# Heavy- and light-chain mutations at a cytochrome c surface

The target is a cytochrome c from Myxococcota, one of a family of small electron-carrying proteins. The binder is an antibody Fv. Every structure and binding outcome described here is computed; none has been measured.

Target: MTKPVPWIFLLALSTFACSASTSSRVSTINGLKGDATAGKSVYTSNCASCHGSDAKSGSARESLPSKSASTAYAQIIDGKGSMPSFDNLSDQDIANVWAYVQSLK

Starting design: VH: EVKLVESGGGLVKPGGSLKLSCAASGFTVSKVAMSWVRQSPEKRLEWVAEVKPHRGRKYYPDTVTGRFTISRDNAKNILYLEMSSLRSEDTAMYYCTRNPGENSSLSVFLYWGQGTLVTVSA VL: DILLTQSPASLSASVGETVTITCRASENIDRDFAWYQQKQGKSPQLLVYNADKLEEGVPSRFSGSGSDTQFSLKINTLQPEDFGTYYCQHDVNHPWTFGGGTKLEIK

Here is the predicted structure of the unmutated complex.
Amino acid sequence: MTKPVPWIFLLALSTFACSASTSSRVSTINGLKGDATAGKSVYTSNCASCHGSDAKSGSARESLPSKSASTAYAQIIDGKGSMPSFDNLSDQDIANVWAYVQSLK
Amino acid sequence: EVKLVESGGGLVKPGGSLKLSCAASGFTVSKVAMSWVRQSPEKRLEWVAEVKPHRGRKYYPDTVTGRFTISRDNAKNILYLEMSSLRSEDTAMYYCTRNPGENSSLSVFLYWGQGTLVTVSA
Amino acid sequence: DILLTQSPASLSASVGETVTITCRASENIDRDFAWYQQKQGKSPQLLVYNADKLEEGVPSRFSGSGSDTQFSLKINTLQPEDFGTYYCQHDVNHPWTFGGGTKLEIK
């Protein structure tokens, strides 16, 4: 009927990308298979200084292996207490680090 | 010694605004999670704002989202709570609080100030 | 939002008695759970974190227990300084919420 006006194309291009919500990311991560070997390097680089090499005895004052998976994923994404948000880790990295933490049980 | 001293409370009419301050000493406010927790006249406790260390991400419950803003002045080591569109249900003692420390992943409130009273009344 | 339901709302007890206060969560919160004591005219003080860990300086007559949705605070051999109000709190995710409190009064 009518040709699209140029500003309609600009409006379509101006939609802001939003980060996936924490609950959406947790749902995605729940469907992934974690690789504990890959997760060890993620844990060592990001987590061990506060949570300890055993994920239990660190200065963070929490024992990680006993947490439920969905809770742990949400806490990694959002942060907890003075723990920073790790929302920059990929969903696969989070699945991997959790598989590693579970291997420490 | 960790010390937290709140100020800036007072009487304000509904729809008004108020800015609370928390002078912190014995630690650096930008390195730990800081929160405001309020206690109503009925003695109900409610967490109302949090700022994370470093990048300073901010979190609020739905009861105050859009009306309250937590912030900090890192140079002065002061935490703030700006409150706007105040309602009678915002009447409470407001406490400045801190989590256990910069290495802690606990979102518990280990250190508390003495509180500053906010009264919202026509 | 996670709802924490404390019971009883109030409790009268004598010095030397043992009491138990309970808190139920509306959903699983693992062990991400704390207890606070508030004495009249004072700020709340952390007693227990991670469901069963005593904060430094808290007397060993206090003990926390539970996981998932059911939690308890036990106070053995009540002392005069133990009377006040006790609150539970979860730290599983935002928003952090508190129970309604349990007032512990001297009989």
């Amino acid at each position: 009927m009518t040709k699209p006006v140029p500003w309609i194309f600009l409006l379509a291009l101006s939609t802001f990308a939003c980060s996936a919500s924490t609950s959406s990311r947790v749902s995605t991560i729940n469907g992934l298979k974690g690789d504990a070997t890959a997760g060890k390097s993620v844990y060592t680089s990001n987590c061990a200084s506060c949570h300890g090499s055993d994920a239990k005895s660190g200065s963070a004052r929490e024992s990680l292996p006993s947490k439920s998976a969905s809770t742990a994923y949400a806490q990694i994404i959002d942060g907890k207490g003075s723990m920073p948000s790790f929302d920059n880790l990929s969903d696969q990295d989070i699945a991997n680090v959790w598989a590693y933490v579970q291997s420490l049980k | 010694e960790v010390k937290l001293v709140e100020s800036g409370g007072g009487l304000v009419k509904p729809g008004g605004s108020l800015k609370l301050s928390c002078a912190a000493s014995g630690f650096t406010v930008s390195k730990v999670a800081m929160s405001w927790v309020r206690q109503s006249p009925e003695k109900r406790l409610e967490w109302v704002a949090e700022v994370k260390p470093h990048r300073g991400r901010k979190y609020y419950p739905d009861t105050v989202t859009g009306r309250f803003t937590i912030s900090r002045d890192n140079a002065k080591n002061i935490l703030y709570l700006e409150m706007s569109s105040l309602r009678s249900e915002d009447t409470a003692m407001y406490y400045c609080t801190r989590n256990p420390g910069e290495n802690s992943s606990l979102s518990v409130f280990l250190y508390w100030g003495q509180g500053t009273l906010v009264t919202v009344s026509a | 939002d996670i709802l924490l339901t404390q019971s009883p709302a109030s409790l009268s007890a004598s010095v030397g008695e043992t009491v138990t206060i309970t808190c139920r969560a509306s959903e699983n919160i693992d062990r991400d759970f704390a207890w606070y004591q508030q004495k009249q005219g004072k700020s709340p003080q952390l007693l227990v974190y991670n469901a069963d860990k005593l904060e430094e300086g808290v007397p060993s007559r206090f003990s926390g227990s539970g996981s998932d949705t059911q939690f308890s605070l036990k106070i053995n051999t009540l002392q005069p300084e133990d009377f006040g109000t006790y609150y539970c709190q979860h730290d599983v995710n935002h928003p952090w919420t508190f129970g309604g409190g349990t007032k512990l009064e001297i009989k």

Residues are numbered sequentially along each chain. In the starting model, the heavy-chain third loop (CDR-H3) lies along target residues Ala60 to Glu62 and Gly81 to Met83. Ser104 and Ser105 pair there through their backbones, and the Ser105 side chain hydrogen-bonds to Glu62. The second heavy-chain loop (CDR-H2) reaches toward Asp78, Gly81, Ser85 and Asp87, with Arg57 forming a salt bridge to Asp87. On the light chain, Asp32 and Asp91 pair with target lysines, while Tyr49, Asn50 and Glu55 surround target Arg61.

## Step 1: heavy-chain Asn99→Trp and Ser105→Asp, light-chain Asn28→Asp

Bearing these three mutations, the binder is predicted to bind far less strongly, so the template stays. In it, heavy-chain Asn99 packs on target Gly81 and hydrogen-bonds to Ser82, Ser105 contacts Ala60, Glu62 and Met83, and light-chain Asn28 only approaches Ser68. The model finds no reliable placement for the variant. Asp105 would probably put a negative charge near Glu62, but the mutations cannot be judged separately.

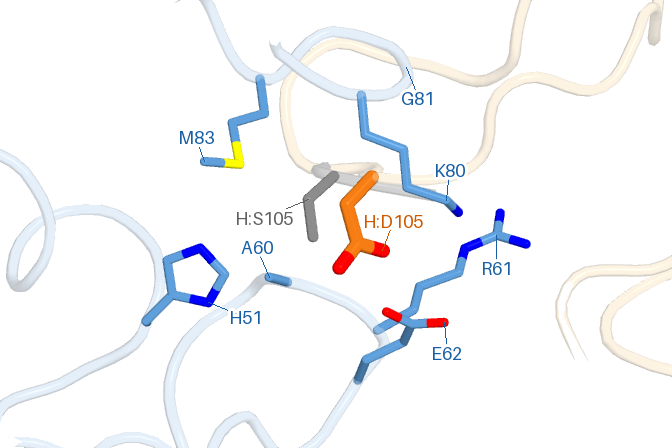
Heavy-chain Ser105→Asp near target Ala60, Glu62 and Met83, with the old side chain gray, the new one orange and the target's residues blue. In every panel, a dashed line is a polar contact in that particular model; the discussion ignores those that don't recur across predictions.

## Step 2: heavy-chain Ser105→Pro

Against the template, the Ser105→Pro variant is predicted to lose on affinity, and it is not kept. Pro105 packs on target Ala60 and Glu62, and its backbone bonds to Lys80. The serine's hydrogen bond to Glu62 and backbone pairing with Ala60 are gone, as is the packing of neighboring Leu106 on Arg61 and Glu62. Proline's side chain cannot hydrogen-bond, which may explain part of the loss.

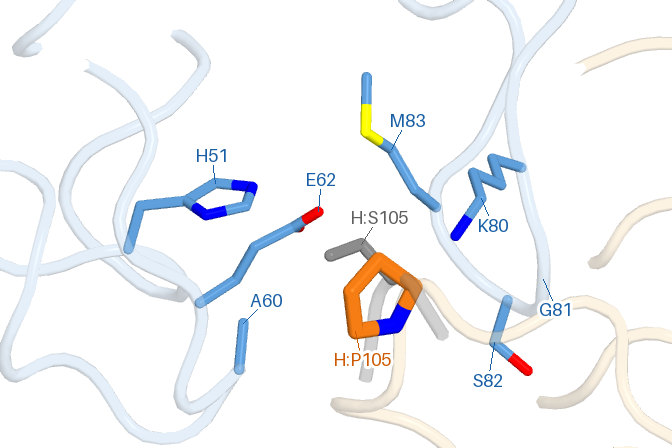
Heavy-chain Ser105→Pro, with target Ala60, Glu62, Lys80 and Met83 among the residues drawn.

## Step 3: heavy-chain Ser105→Val

The predicted affinity of the Ser105→Val variant comes out behind the template, which stays in place. Val105 keeps the packing on target Ala60, Glu62 and Met83 and gains backbone bonds to Lys80 and Gly81. It still loses the side-chain bond to Glu62, and Leu106 again gives up its packing. As with proline, a nonpolar side chain seems a poor substitute for serine beside a charged glutamate.

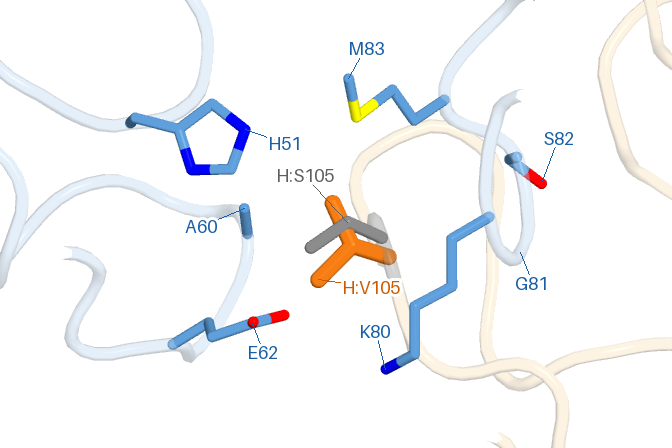
Heavy-chain Ser105→Val, with target Ala60, Glu62, Gly81 and Met83 among the residues drawn.

## Step 4: heavy-chain Arg55→Tyr, light-chain Asp30→Glu and Glu55→Asp

With this trio, the binder is predicted to hold the target more loosely, and the template is unchanged. Heavy-chain Tyr55 loses the arginine's bond to the backbone of target Ser85. Light-chain Glu30 keeps most of Asp30's contacts with Lys67, Ser68 and Thr71. Light-chain Asp55 no longer reaches Arg61, perhaps because aspartate is shorter than glutamate. The loss cannot be assigned to one mutation.

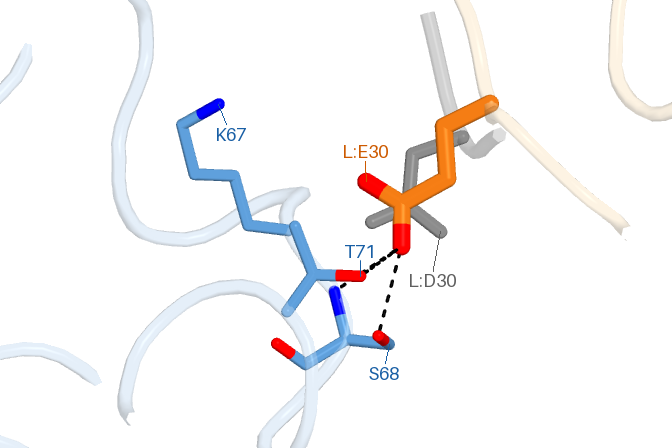
Light-chain Asp30→Glu beside target Lys67, Ser68 and Thr71.

## Step 5: heavy-chain Ser104→Arg

Bearing Ser104→Arg, the binder is predicted to bind less strongly, and the mutation is dropped. The backbone pairing with target Ser82 survives, but the new side chain brings a positive charge close to Arg61. Nearby, heavy-chain Asn99 loses its contacts with Gly81 and Ser82. Repulsion between the two arginines is a likely contributor.

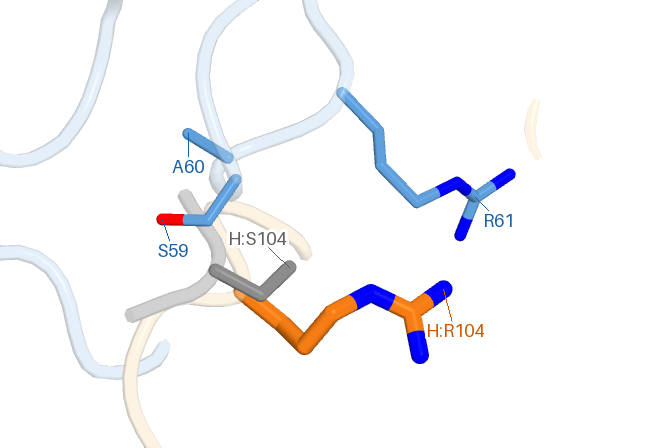
Heavy-chain Ser104→Arg near target Ser59, Ala60 and Arg61.

## Step 6: heavy-chain Lys52→Arg and Asn103→Asp, light-chain Asp32→Glu

Against the template, this triple variant is predicted to win on affinity and becomes the new template. Lys52 bonds to the backbone of target Gly81; Arg52 bonds to the backbones of Asp78, Gly81 and Met83 and packs on Gly79 and Lys80. Asp103 keeps the packing on Cys50 and adds a hydrogen bond to Ser59. Light-chain Glu32 retains the salt bridges to Lys67 and Lys80 but loses the bond to Gln75. Arginine's larger polar group may help at position 52, though the three mutations are not separated.

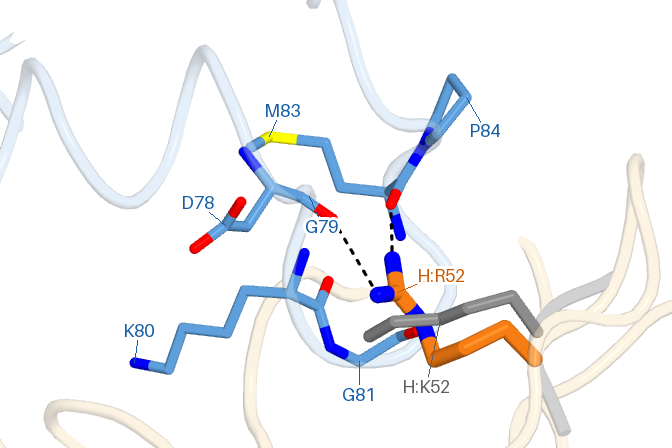
Heavy-chain Lys52→Arg, with target Asp78, Gly79, Lys80, Gly81 and Met83 among the residues drawn.

## Step 7: heavy-chain Val32→Ile, Asp103→Arg and Ser107→Pro

The predicted affinity of this variant falls far behind the template, which stays. There, Asp103 packs on target Cys50 and bonds to Ser59, Ser107 packs on Lys80 and bonds to the Gly81 backbone, and Val32 sits at the edge near Ser82. No dependable pose emerges for the variant. Arg103 is bulkier and reverses the charge beside Ser59, a plausible but unisolated cause.

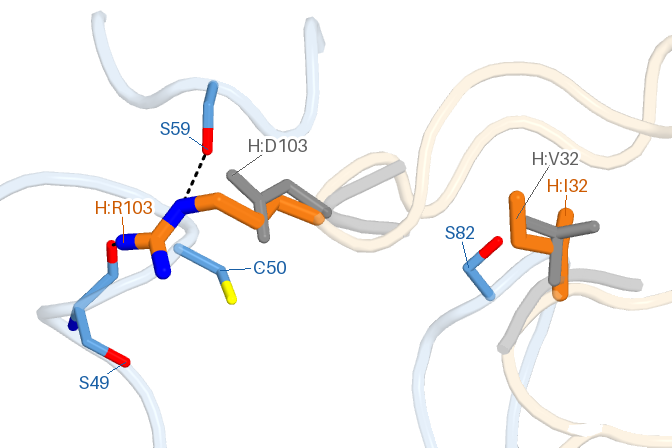
Heavy-chain Asp103→Arg and Val32→Ile, with target Cys50, Ser59 and Ser82 among the residues drawn.

## Step 8: heavy-chain Ser104→Asn, light-chain Tyr49→Phe and Asp91→Ser

With these mutations, the binder is predicted to grip the target much more loosely, and none is carried forward. The whole pose shifts. Heavy-chain Asn104 still pairs with target Ser82, but light-chain Phe49 loses Tyr49's contacts with Arg61, and Ser91 loses Asp91's salt bridge to Lys80. Removing that negative charge may matter, though the shared shift obscures each mutation's part.

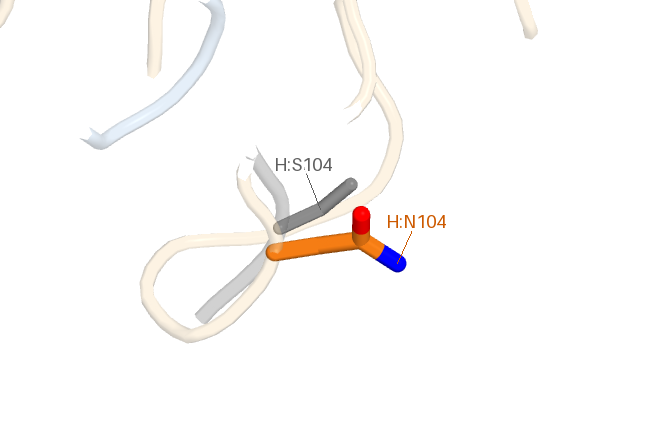
Heavy-chain Ser104→Asn, with the old binder laid onto the new pose and no target residue close enough to be drawn.

## Step 9: heavy-chain Arg52→Tyr and Arg57→Tyr, light-chain Asp91→Tyr

Bearing this trio, the binder is predicted to bind far less strongly, and the template holds. It stands to lose Arg52's bonds to the backbones of target Asp78, Gly81 and Met83, along with light-chain Asp91's salt bridge to Lys80. Arg57 lies only loosely near Ser85 in this template. The variant has no trustworthy pose; losing charged groups at all three positions is a reasonable suspect.

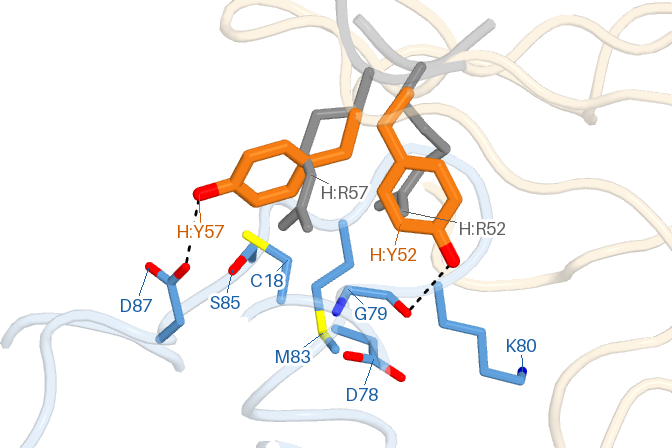
Heavy-chain Arg52→Tyr and Arg57→Tyr, with target Asp78, Lys80, Ser85 and Asp87 among the residues drawn.

## Step 10: heavy-chain Glu102→Ile, light-chain Asp30→Glu and Asp91→Thr

Against the template, this variant is predicted to lose heavily on affinity, and it is set aside. Heavy-chain Glu102 merely nears target Ser82, whereas light-chain Asp30 contacts Lys67 and Ser68, and Asp91 pairs with Lys80. The model is again unsure of the placement. Thr91 cannot supply aspartate's charge, but the combination leaves the blame shared.

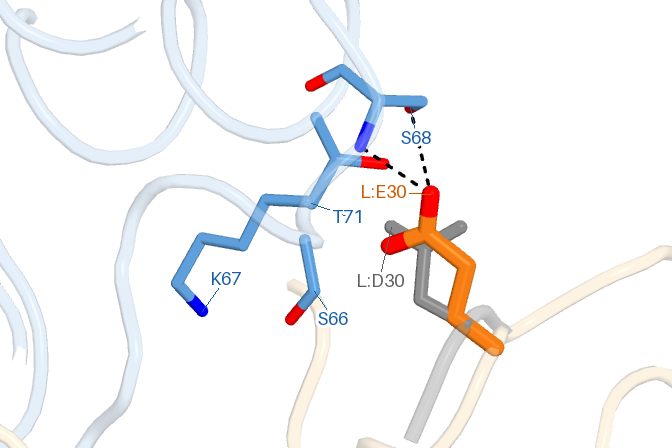
Light-chain Asp30→Glu near target Ser66, Lys67, Ser68 and Thr71.

## Step 11: light-chain Tyr49→Gly

The predicted affinity of the Tyr49→Gly variant comes out behind, so Tyr49 stays. It packs on and hydrogen-bonds to target Arg61; Gly49 does neither. Heavy-chain Ala33 also loses its contacts with Gly81 and Ser82. Glycine has no side chain with which to hold the arginine, the simplest reading of this single change.

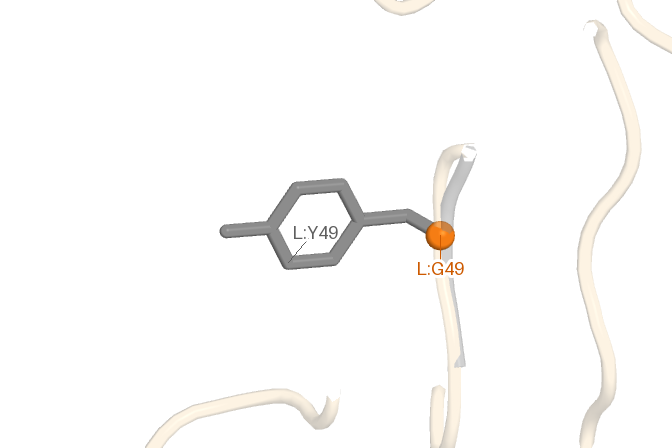
Light-chain Tyr49→Gly, with the old binder laid onto the new pose and no target residue close enough to be drawn.

## Step 12: heavy-chain Asn99→Gly, light-chain Asn50→Asp and Val92→Ile

With this trio, the binder is predicted to bind about as well as the template, which is retained. Heavy-chain Gly99 loses the bond to target Ser82. Light-chain Asp50 trades a bond to the Arg61 backbone for one to the Ser63 backbone, with its charge close to Glu62. Ile92 adds packing on Thr71. Gains and losses may offset one another, but the contacts do not prove it.

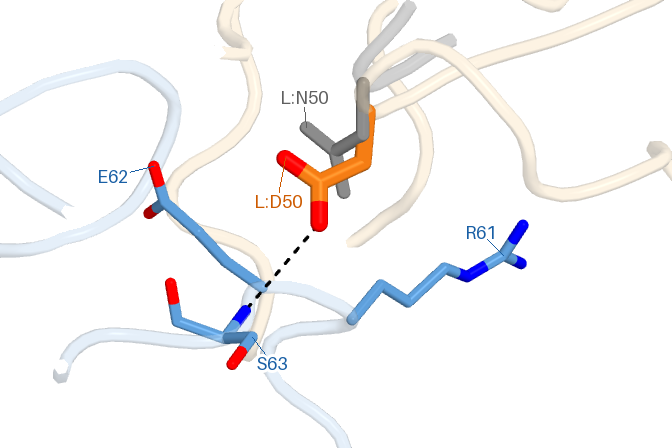
Light-chain Asn50→Asp near target Arg61, Glu62 and Ser63.

## Step 13: heavy-chain Pro53→Arg

Bearing Pro53→Arg, the binder is predicted to bind more strongly, and this is the new template. Pro53 packs on target Ser82, while Arg53 makes no lasting contact itself. Instead, neighboring His54 now packs on Ser85 and bonds to its backbone, and the Ser104 side chain bonds to the Ala60 backbone. The benefit therefore appears indirect.

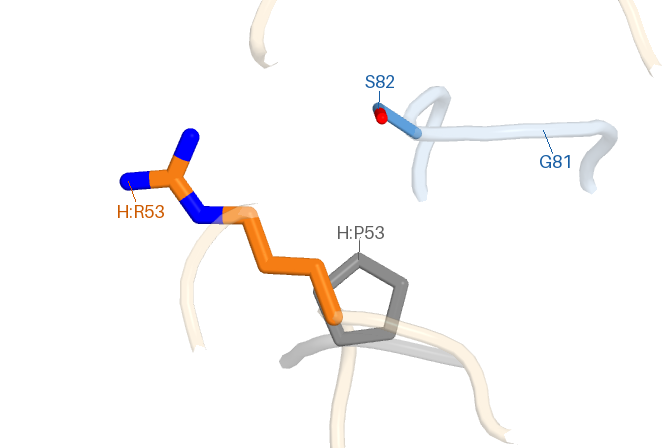
Heavy-chain Pro53→Arg near target Gly81 and Ser82.

## Step 14: heavy-chain Thr28→Ser

Against the template, the Thr28→Ser variant is predicted to tie on affinity, and the template remains. Neither side chain steadily touches the target. A small, conservative change away from the contact surface would be expected to matter little.

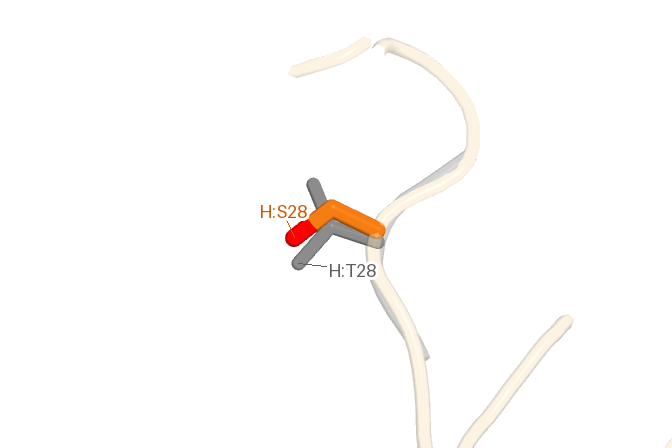
Heavy-chain Thr28→Ser, with no target residue close enough to be drawn.

## Step 15: heavy-chain Thr28→Ser and Ser107→Ala, light-chain Phe33→Leu

The predicted affinity of this variant comes out ahead, and all three mutations are carried forward. Ala107 keeps the packing on target Lys80 but gives up serine's bond to the Gly81 backbone. Residues 28 and 33 have no steady target contact before or after. Elsewhere, Ser105 regains its backbone pairing with Ala60, and light-chain Glu32 bonds to Gln75. Thr28→Ser alone was neutral, so the gain probably involves the other two, but the contacts do not settle how.

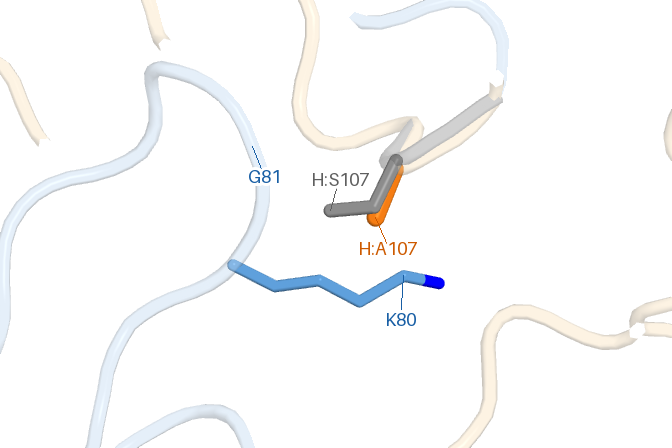
Heavy-chain Ser107→Ala near target Lys80 and Gly81.

## The final design

The overall best is the Step 15 design, predicted to bind far more strongly than the start. It also carries the mutations from Steps 6 and 13.

Final design: VH: EVKLVESGGGLVKPGGSLKLSCAASGFSVSKVAMSWVRQSPEKRLEWVAEVRRHRGRKYYPDTVTGRFTISRDNAKNILYLEMSSLRSEDTAMYYCTRNPGEDSSLAVFLYWGQGTLVTVSA VL: DILLTQSPASLSASVGETVTITCRASENIDRELAWYQQKQGKSPQLLVYNADKLEEGVPSRFSGSGSDTQFSLKINTLQPEDFGTYYCQHDVNHPWTFGGGTKLEIK

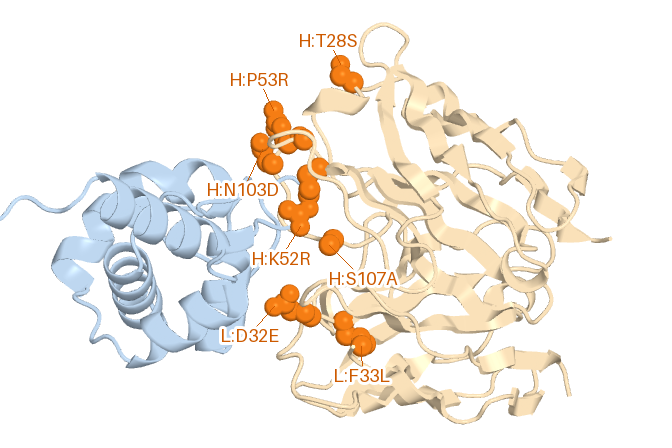
The whole final complex, with the target pale blue, the binder pale orange and the side chains that differ from the start as orange spheres.

## What this target wants from a binder

The predictions favor a small, polar serine at heavy-chain 105, beside target Glu62: proline and valine each fare worse alone, and aspartate fails in company. Serine also looks best at 104, where arginine alone is unfavorable near Arg61; asparagine was tried only within a losing group.

Around the target's lysines, the models favor acidic light-chain residues. Glu32 belongs to a winning trio, and every replacement of Asp91 appears in a heavily losing one, though never alone. Tyr49 has firmer support as a partner for Arg61, since glycine there is worse by itself.

On heavy-chain CDR-H2, arginine suits position 52, where it reaches several backbone groups, and position 53, where its help seems indirect. Asp103 fits beside Ser59, but the evidence for both 52 and 103 comes from combined mutations. Alanine is tolerated at 107 within a winning group, so serine's hydrogen bond there seems dispensable.

The predictions advise against adding positive charge beside Arg61, removing the acidic partners of Lys67 and Lys80, or replacing Ser105 merely to gain packing.